Engineer: A lysine in a helical stretch of Arabidopsis thaliana protein DJ-1 homolog C (DJ1C) sits among the aromatic side chains of an antibody Fv.
The DJ1C target sequence is: KKVLVPIGYGTEEIEAVVLVDVLRRAGADVTVASVEQKLEVEGSSGTRLLADVLISKCADQVYDLVALPGGMPGAVRLRDCEILEKIMKRQAEDKRLYGAISMAPAITLLPWGLLTRKRTTGHPAFFGKLPTFWAVKTNIQISGELTTSRGPGTSFQFALSLAEQLF
The starting Fv is: VH: EVQLVQSGAEVKKPGASVKVSCKASGYTFTSYYIHWVRQAPGQGLEWIGGINPSKGLTFYRRKFQGRVTMTADTSTSTVYMELSSLRSEDTAVYYCAREPVYSSGWDYWGQGTLVTVSS VL: DVQVTQSPSSLSASVGDRVTITCRSSRSLLKKSGRTYLSWYLHKPGKAPQLLIYEVSNRFSGVPDRFSGSGSGTDFTLTISSLQPEDFATYYCQQYYDTPYTFGQGTKVEIK

Predicted complex (target, then binder):
């Protein structure tokens, strides 16, 4: 099973690292991709993360799961990456699994139109930006191919839910 | 002096596999991606995929995903590309080329390896 | 997928001629960083492709001054100011904006 975890400047370290570690321990082939110009990026709390590749290398490959960490400005850096937007839209169109935690549902997925008719949760501070009818306050929310979660405190639950869906 | 030296020509039957090597020298092997590109007779250049040799992390063109495997051996500074379930349309010259990890022009290419697939 | 299309597919020229080859991309190759992801290669039968120009207009080390690149966004040009005997080859543009990385169909420059 192939998994993509994109990261950028200001990515939430707990959310990213827990995703990668849990999914790799479950047996997934996880690619960490930088949306920046270089492989080394600084997370929201100052931790230096080293990606495996630049995101441009990932555009044509099929992934069984694409999972987005949050963080500020991490979620914005992901939102503004046109290549990642293309990857995610294709992931959704093909009905393949994708996930977003914390700020990523509201900041990253919503502008891409990927929350349409999807029950969604997210970071409490950004919950009000989610479509009112579809927003829910669960720790983990699965809506078809989309899984969402709330923040660093639900990172393990989020990653384990994705692992269960992959295997 | 930067060099990428590839293994010799191969003749294969449909359904077989081929493994082409690309030995790098004259530079820091782990600072560059290695790409594979092929050119079938009378055709242009077609990118197949590549590898970040520092972690063995591969990225394949979708149409080859499932039958191409790329590996790297950092102790010998060599990248391998294996293509399985060969068909006659896989007949081509296969090239390796390096690209800096910060993404730039592909400055040095191997000499090419002719792979012929015929019944 | 990003497509790049070259024009012309072939041309005949004499030594000393000015040669212009165009490359058009199906989308802008400019990223927010300000970098534009287009390169030009020279390819002779039986030889490895050779990088000429990267990032639209930067000559690779050792490439003669007669080669120049220009353009922006979606439209790019390779110019050979005075064609030399060693320049008869096939030229390819290549986008490296995102995968799949794609090459133009090639422009064969032949002796007249």
């Amino acid at each position: 099973k192939k998994v993509l975890v994109p990261i950028g400047y200001g990515t939430e370290e707990i959310e990213a690292v827990v995703l990668v570690d849990v999914l790799r321990r479950a047996g997934a082939d996880v690619t960490v991709a930088s949306v920046e110009q270089k492989l080394e990026v600084e997370g929201s709390s100052g931790t230096r993360l080293l990606a495996d590749v630049l995101i441009s290398k990932c555009a044509d490959q099929v992934y069984d799961l694409v999972a987005l960490p949050g963080g500020m400005p991490g979620a914005v850096r992901l939102r503004d990456c046109e290549i990642l937007e293309k990857i995610m839209k294709r992931q959704a169109e093909d009905k393949r699994l994708y996930g977003a935690i914390s700020m990523a549902p509201a900041i990253t997925l919503l502008p891409w139109g990927l929350l349409t008719r999807k029950r969604t949760t997210g970071h409490p501070a950004f919950f009000g930006k989610l479509p009112t009818f579809w927003a829910v306050k669960t720790n983990i929310q699965i809506s078809g191919e989309l899984t969402t979660s709330r923040g660093p405190g639900t990172s393990f639950q989020f990653a384990l839910s994705l692992a269960e869906q992959l295997f | 002096e930067v060099q990428l030296v590839q293994s010799g020509a191969e003749v294969k039957k449909p359904g077989a596999s081929v493994k082409v090597s690309c030995k790098a020298s004259g530079y820091t092997f782990t600072s560059y991606y290695i790409h594979w590109v092929r050119q079938a007779p009378g055709q242009g250049l077609e990118w197949i995929g590549g590898i970040n040799p520092s972690k063995g992390l591969t990225f394949y063109r979708r149409k080859f995903q499932g039958r191409v495997t790329m590996t790297a051996d950092t102790s010998t500074s060599t990248v391998y590309m294996e293509l399985s379930s060969l068909r006659s349309e896989d007949t081509a010259v296969y090239y390796c080329a390096r690209e800096p990890v910060y993404s730039s022009g592909w400055d040095y290419w191997g000499q090419g390896t002719l792979v012929t697939v015929s019944s | 997928d990003v497509q790049v299309t070259q024009s012309p597919s072939s041309l005949s020229a004499s030594v000393g001629d000015r040669v212009t080859i165009t490359c058009r991309s199906s989308r802008s190759l400019l990223k927010k960083s300000g970098r534009t992801y287009l390169s030009w290669y020279l390819h002779k039968p039986g030889k490895a492709p050779q990088l000429l120009i990267y990032e639209v207009s930067n000559r690779f080390s050792g490439v003669p001054d007669r080669f120049s690149g220009s353009g922006s966004g979606t439209d790019f040009t390779l110019t050979i100011s005075s064609l030399q005997p060693e320049d008869f080859a096939t030229y390819y543009c290549q986008q490296y904006y995102d995968t799949p990385y794609t090459f133009g169909q090639g422009t064969k420059v032949e002796i007249k």

Analyst: That is target Lys57, which forms a salt bridge with HC Glu99. HC and LC mark the binder's heavy and light chains, each numbered sequentially. Every structure here, like every gain, loss or unchanged result, is a computational estimate rather than a measurement.

Engineer: The first trial is LC R27H, in CDR-L1, where the arginine pairs with target Glu82. What happens?

Analyst: Predicted affinity falls slightly, so the starting design remains the current lead. Histidine hydrogen-bonds to target Glu82, probably a weaker substitute for a charge pair.

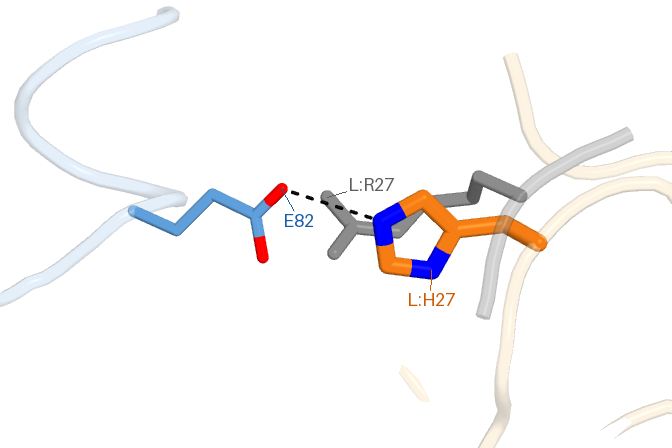
LC R27H is shown with the old side chain gray, the new one orange and target Glu82 blue. Throughout, dashed lines are the polar contacts of just the one model drawn; only those that persist from model to model count as bonds in the text.

Engineer: What about HC N52D? This CDR-H2 asparagine hydrogen-bonds to the backbone of target Asp52.

Analyst: It is strongly disfavored by the calculation. No reliable pose emerges, but aspartate lacks the amide's hydrogen-bond donor and may repel target Asp52.

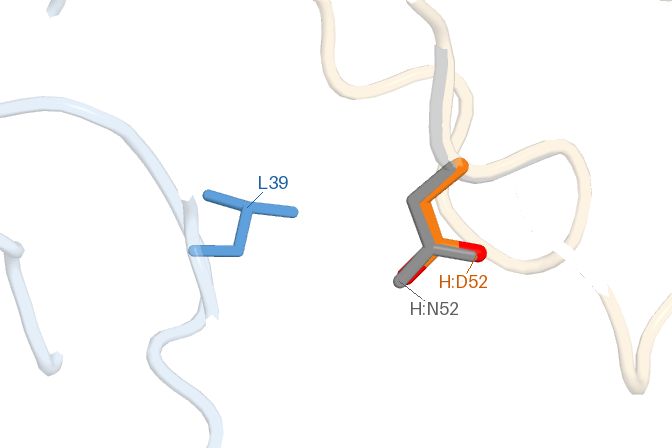
HC N52D appears with target Leu39, the old binder overlaid on the new pose.

Engineer: In the same loop, HC K55W replaces a lysine salt-bridged to target Asp52. How does it fare?

Analyst: Predicted affinity falls sharply. The binder cannot be placed with confidence, so I can only suggest that tryptophan is too bulky here.

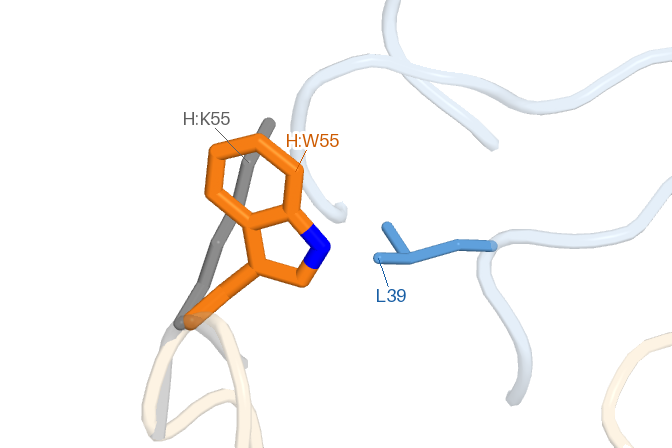
HC K55W is drawn with target Leu39, the old binder superimposed on the new pose.

Engineer: Next is LC R35K + LC D98E. In CDR-L1, LC Arg35 grazes target Gln37. In CDR-L3, LC Asp98 lies against target Ser56, Ala59 and Ile83 and pairs with Lys86.

Analyst: The pair is predicted to be beneficial and becomes the current lead. LC Lys35 rests against target Gln37, while LC Glu98 keeps the aspartate's contacts except target Ser56. Glutamate's longer reach may suit the salt bridge, but neither mutation is tested alone.

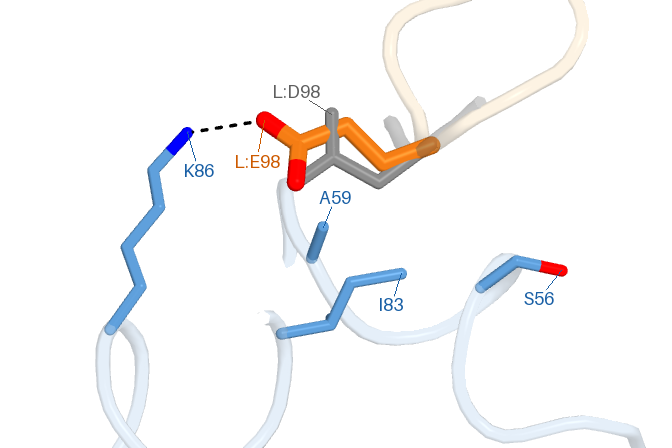
LC D98E is shown with target Ser56, Ala59, Ile83 and Lys86.

Engineer: And HC K55G + HC F59Q, both in CDR-H2? The lysine pairs with target Asp52, and the phenylalanine covers target Val53 and Lys57.

Analyst: That is computed to be highly unfavorable, and the pose is uncertain. Losing the aromatic surface, loosening the loop with glycine, or both could be responsible.

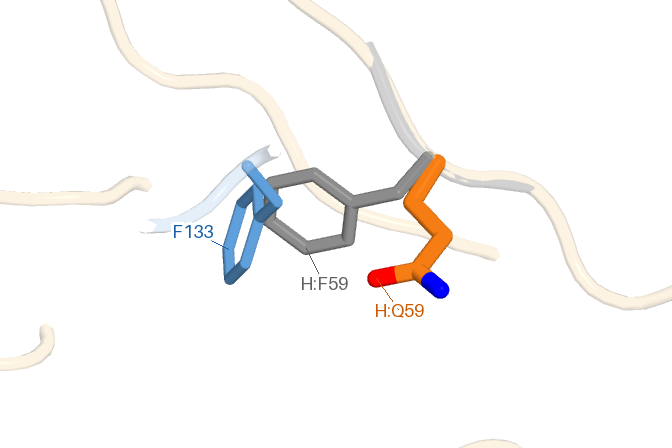
HC F59Q appears with target Phe133, the old binder laid over the new pose.

Engineer: HC K55S + LC R27E replaces two basic residues, salt-bridged to target Asp52 and Glu82 respectively. What follows?

Analyst: Predicted affinity rises, and both mutations join the current lead. HC Ser55 sits against target Asp52 and hydrogen-bonds to its backbone, while LC Glu27 pairs with target Lys86. The new partnerships apparently outweigh the old salt bridges, though their shares cannot be separated.

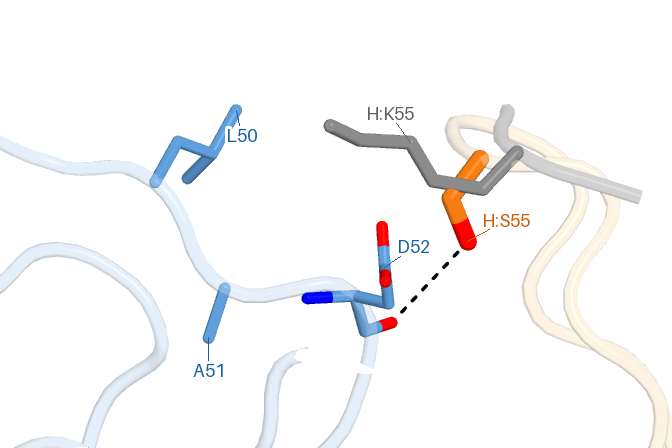
HC K55S is shown with target Leu50, Ala51 and Asp52.

Engineer: Consider HC S103Y + LC T99Q. The CDR-H3 serine only brushes target Leu54 and Lys57. The CDR-L3 threonine leans on target Lys57 and hydrogen-bonds to the target backbone at Ser56, Lys57, Ala59 and Asp60.

Analyst: The combination is predicted to be severely deleterious. There is no dependable pose to inspect, but either larger side chain might crowd the region around target Lys57.

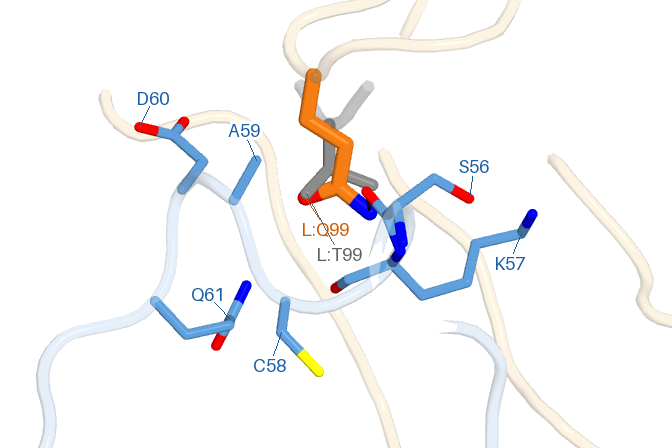
LC T99Q is drawn with target Ser56 through Gln61.

Engineer: What does LC T99N do alone, replacing that same backbone-bonded threonine?

Analyst: Predicted affinity falls steeply, again without a trustworthy pose. Polarity alone seems insufficient: threonine's branched shape and hydroxyl position probably match this stretch of target backbone.

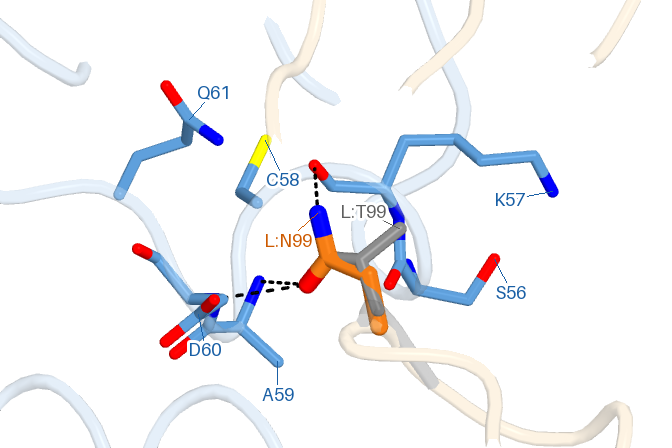
LC T99N appears with target Ser56 through Gln61.

Engineer: How about HC L57V + LC K31F? The CDR-H2 leucine contacts target Thr31, Asp52 and Val53, and the CDR-L1 lysine skims target Ser56 and Ile83.

Analyst: It is predicted to be neutral, so the current lead stands. Valine retains target Thr31 and Asp52, while phenylalanine just reaches target Val35, Gln37 and Ile83. Both effects may be small, or they may cancel.

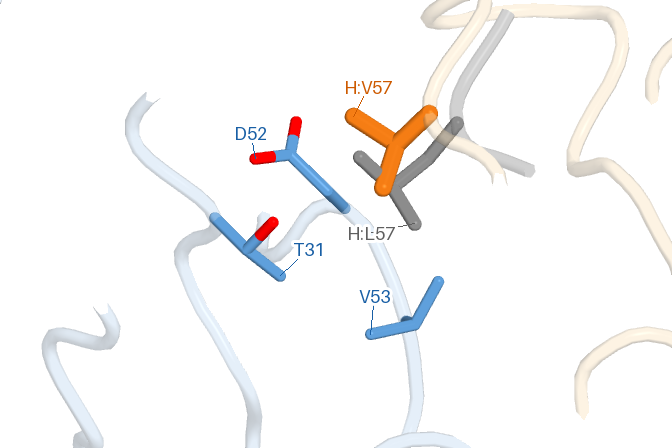
HC L57V is shown with target Thr31, Asp52 and Val53.

Engineer: And LC K31L alone, at that lysine on the edge of target Ser56 and Ile83?

Analyst: It is heavily disfavored by the calculation. Leucine makes only a glancing contact with target Glu82. The contacts do not explain so large a loss, especially as the phenylalanine variant also lacks the charge.

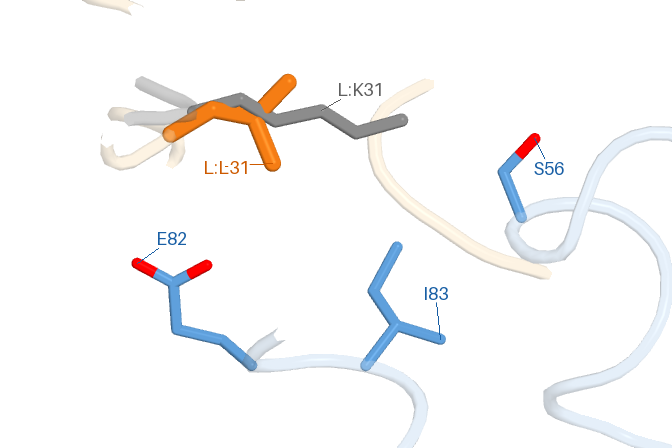
LC K31L is drawn with target Ser56, Glu82 and Ile83.

Engineer: HC S103D + LC K31R changes two lightly engaged residues, the serine near target Leu54 and Lys57 and the lysine near target Ser56 and Ile83. What is the result?

Analyst: It is computed to be favorable and becomes the current lead. HC Asp103 hydrogen-bonds to target Ser56 and gives target Lys57 another acidic partner, while LC Arg31 stays peripheral. The new salt bridge is a plausible reason, but this trial isolates neither mutation.

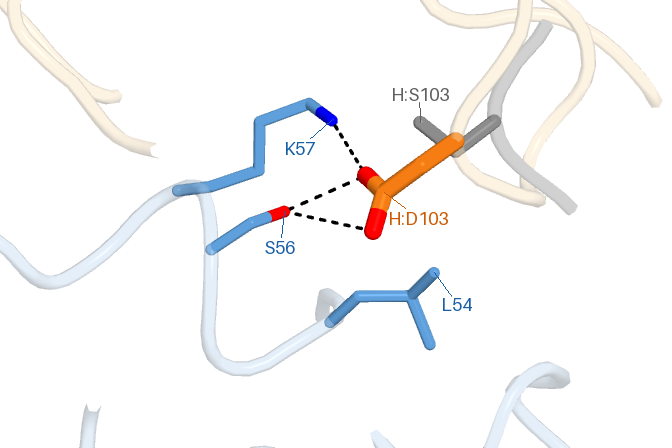
HC S103D appears with target Leu54, Ser56 and Lys57.

Engineer: What of LC S33L + LC P100Y? The CDR-L1 serine lightly contacts target Gln37, and the CDR-L3 proline rests on target Asp60.

Analyst: Predicted affinity falls a long way, and no convincing pose remains. Replacing proline may reshape the loop carrying LC Thr99, although the leucine could also contribute.

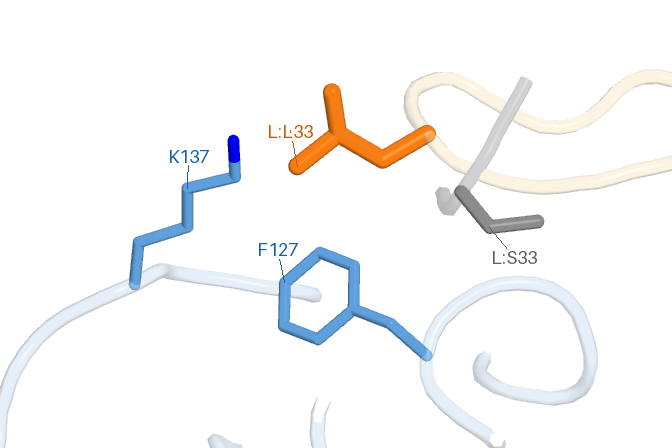
LC S33L is shown with target Phe127 and Lys137, the old binder overlaid on the new pose.

Engineer: Take HC S55K + HC D103N. The serine bonds to the backbone of target Asp52, and the aspartate engages target Ser56 and Lys57.

Analyst: This is predicted to be deleterious, and the current lead is kept. HC Lys55 regains its salt bridge to target Asp52. HC Asn103 touches target Leu54 and hydrogen-bonds to Ser56 and Lys57, but carries no charge. Losing that charge pair, the serine's backbone bond, or both may account for the drop.

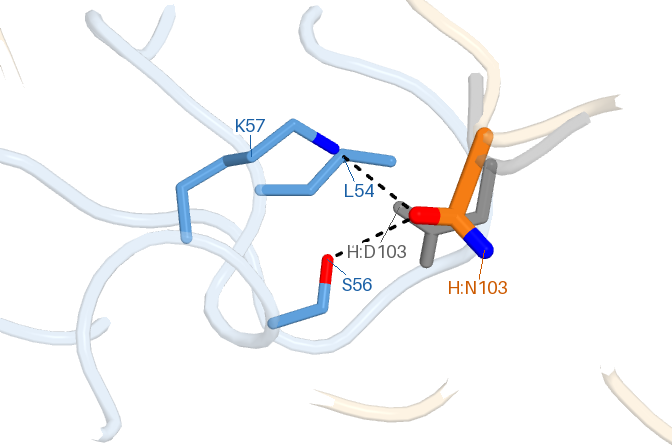
HC D103N is drawn with target Leu54, Ser56 and Lys57.

Engineer: And LC R31Y + LC T99V? The arginine grazes target Ser56, Glu82 and Ile83, while the threonine holds the target backbone between Ser56 and Asp60.

Analyst: The pair is strongly disfavored by the calculation. Tyrosine bonds to the backbone of target Val35 and lies against Cys81 and Ile83. Valine keeps the main-chain bond to target Ser56 and touches Lys57 and Ala59, but loses threonine's other hydrogen bonds. The missing hydroxyl is a likely cause, consistent with the other replacements there, though tyrosine may play a part.

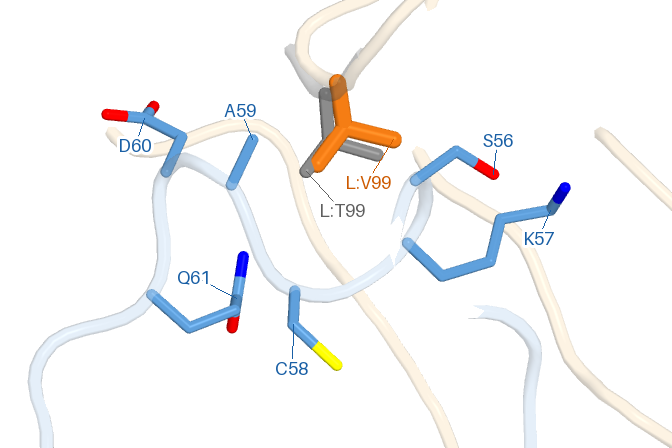
LC T99V appears with target Ser56 through Gln61.

Engineer: Which design comes out best overall?

Analyst: The one carrying HC K55S + HC S103D + LC R27E + LC K31R + LC R35K + LC D98E. Its predicted affinity is far above the start's, and its interface is modelled with confidence.
Its sequence is: VH: EVQLVQSGAEVKKPGASVKVSCKASGYTFTSYYIHWVRQAPGQGLEWIGGINPSSGLTFYRRKFQGRVTMTADTSTSTVYMELSSLRSEDTAVYYCAREPVYDSGWDYWGQGTLVTVSS VL: DVQVTQSPSSLSASVGDRVTITCRSSESLLRKSGKTYLSWYLHKPGKAPQLLIYEVSNRFSGVPDRFSGSGSGTDFTLTISSLQPEDFATYYCQQYYETPYTFGQGTKVEIK

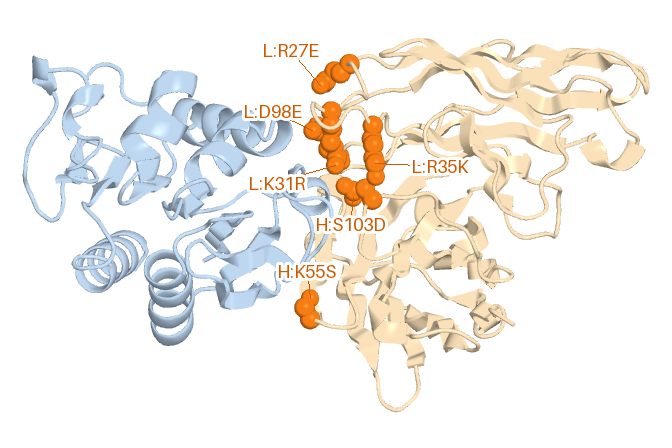
The whole final complex shows the target in pale blue, the binder in pale orange and the side chains that differ from the start as orange spheres.

Engineer: So what does this target want from a binder?

Analyst: The predictions favor surrounding target Lys57 with acids, HC Glu99 and HC Asp103, and aromatics, HC Tyr33, HC Phe59 and LC Tyr101. They favor threonine at LC 99 for the neighboring target backbone, and small, neutral hydrogen-bonding residues, HC Asn52 and HC Ser55, beside target Asp52. Glutamates at LC 27 and LC 98 suit target Lys86, with lysine at LC 35 for target Gln37 and a basic residue at LC 31, although every gain comes from paired mutations.

They argue against replacing LC Thr99, or placing aspartate at HC 52, tryptophan at HC 55 or leucine at LC 31. Less certainly, because the evidence comes from pairs, they favor keeping HC Phe59, LC Pro100 and the negative charge at HC 103.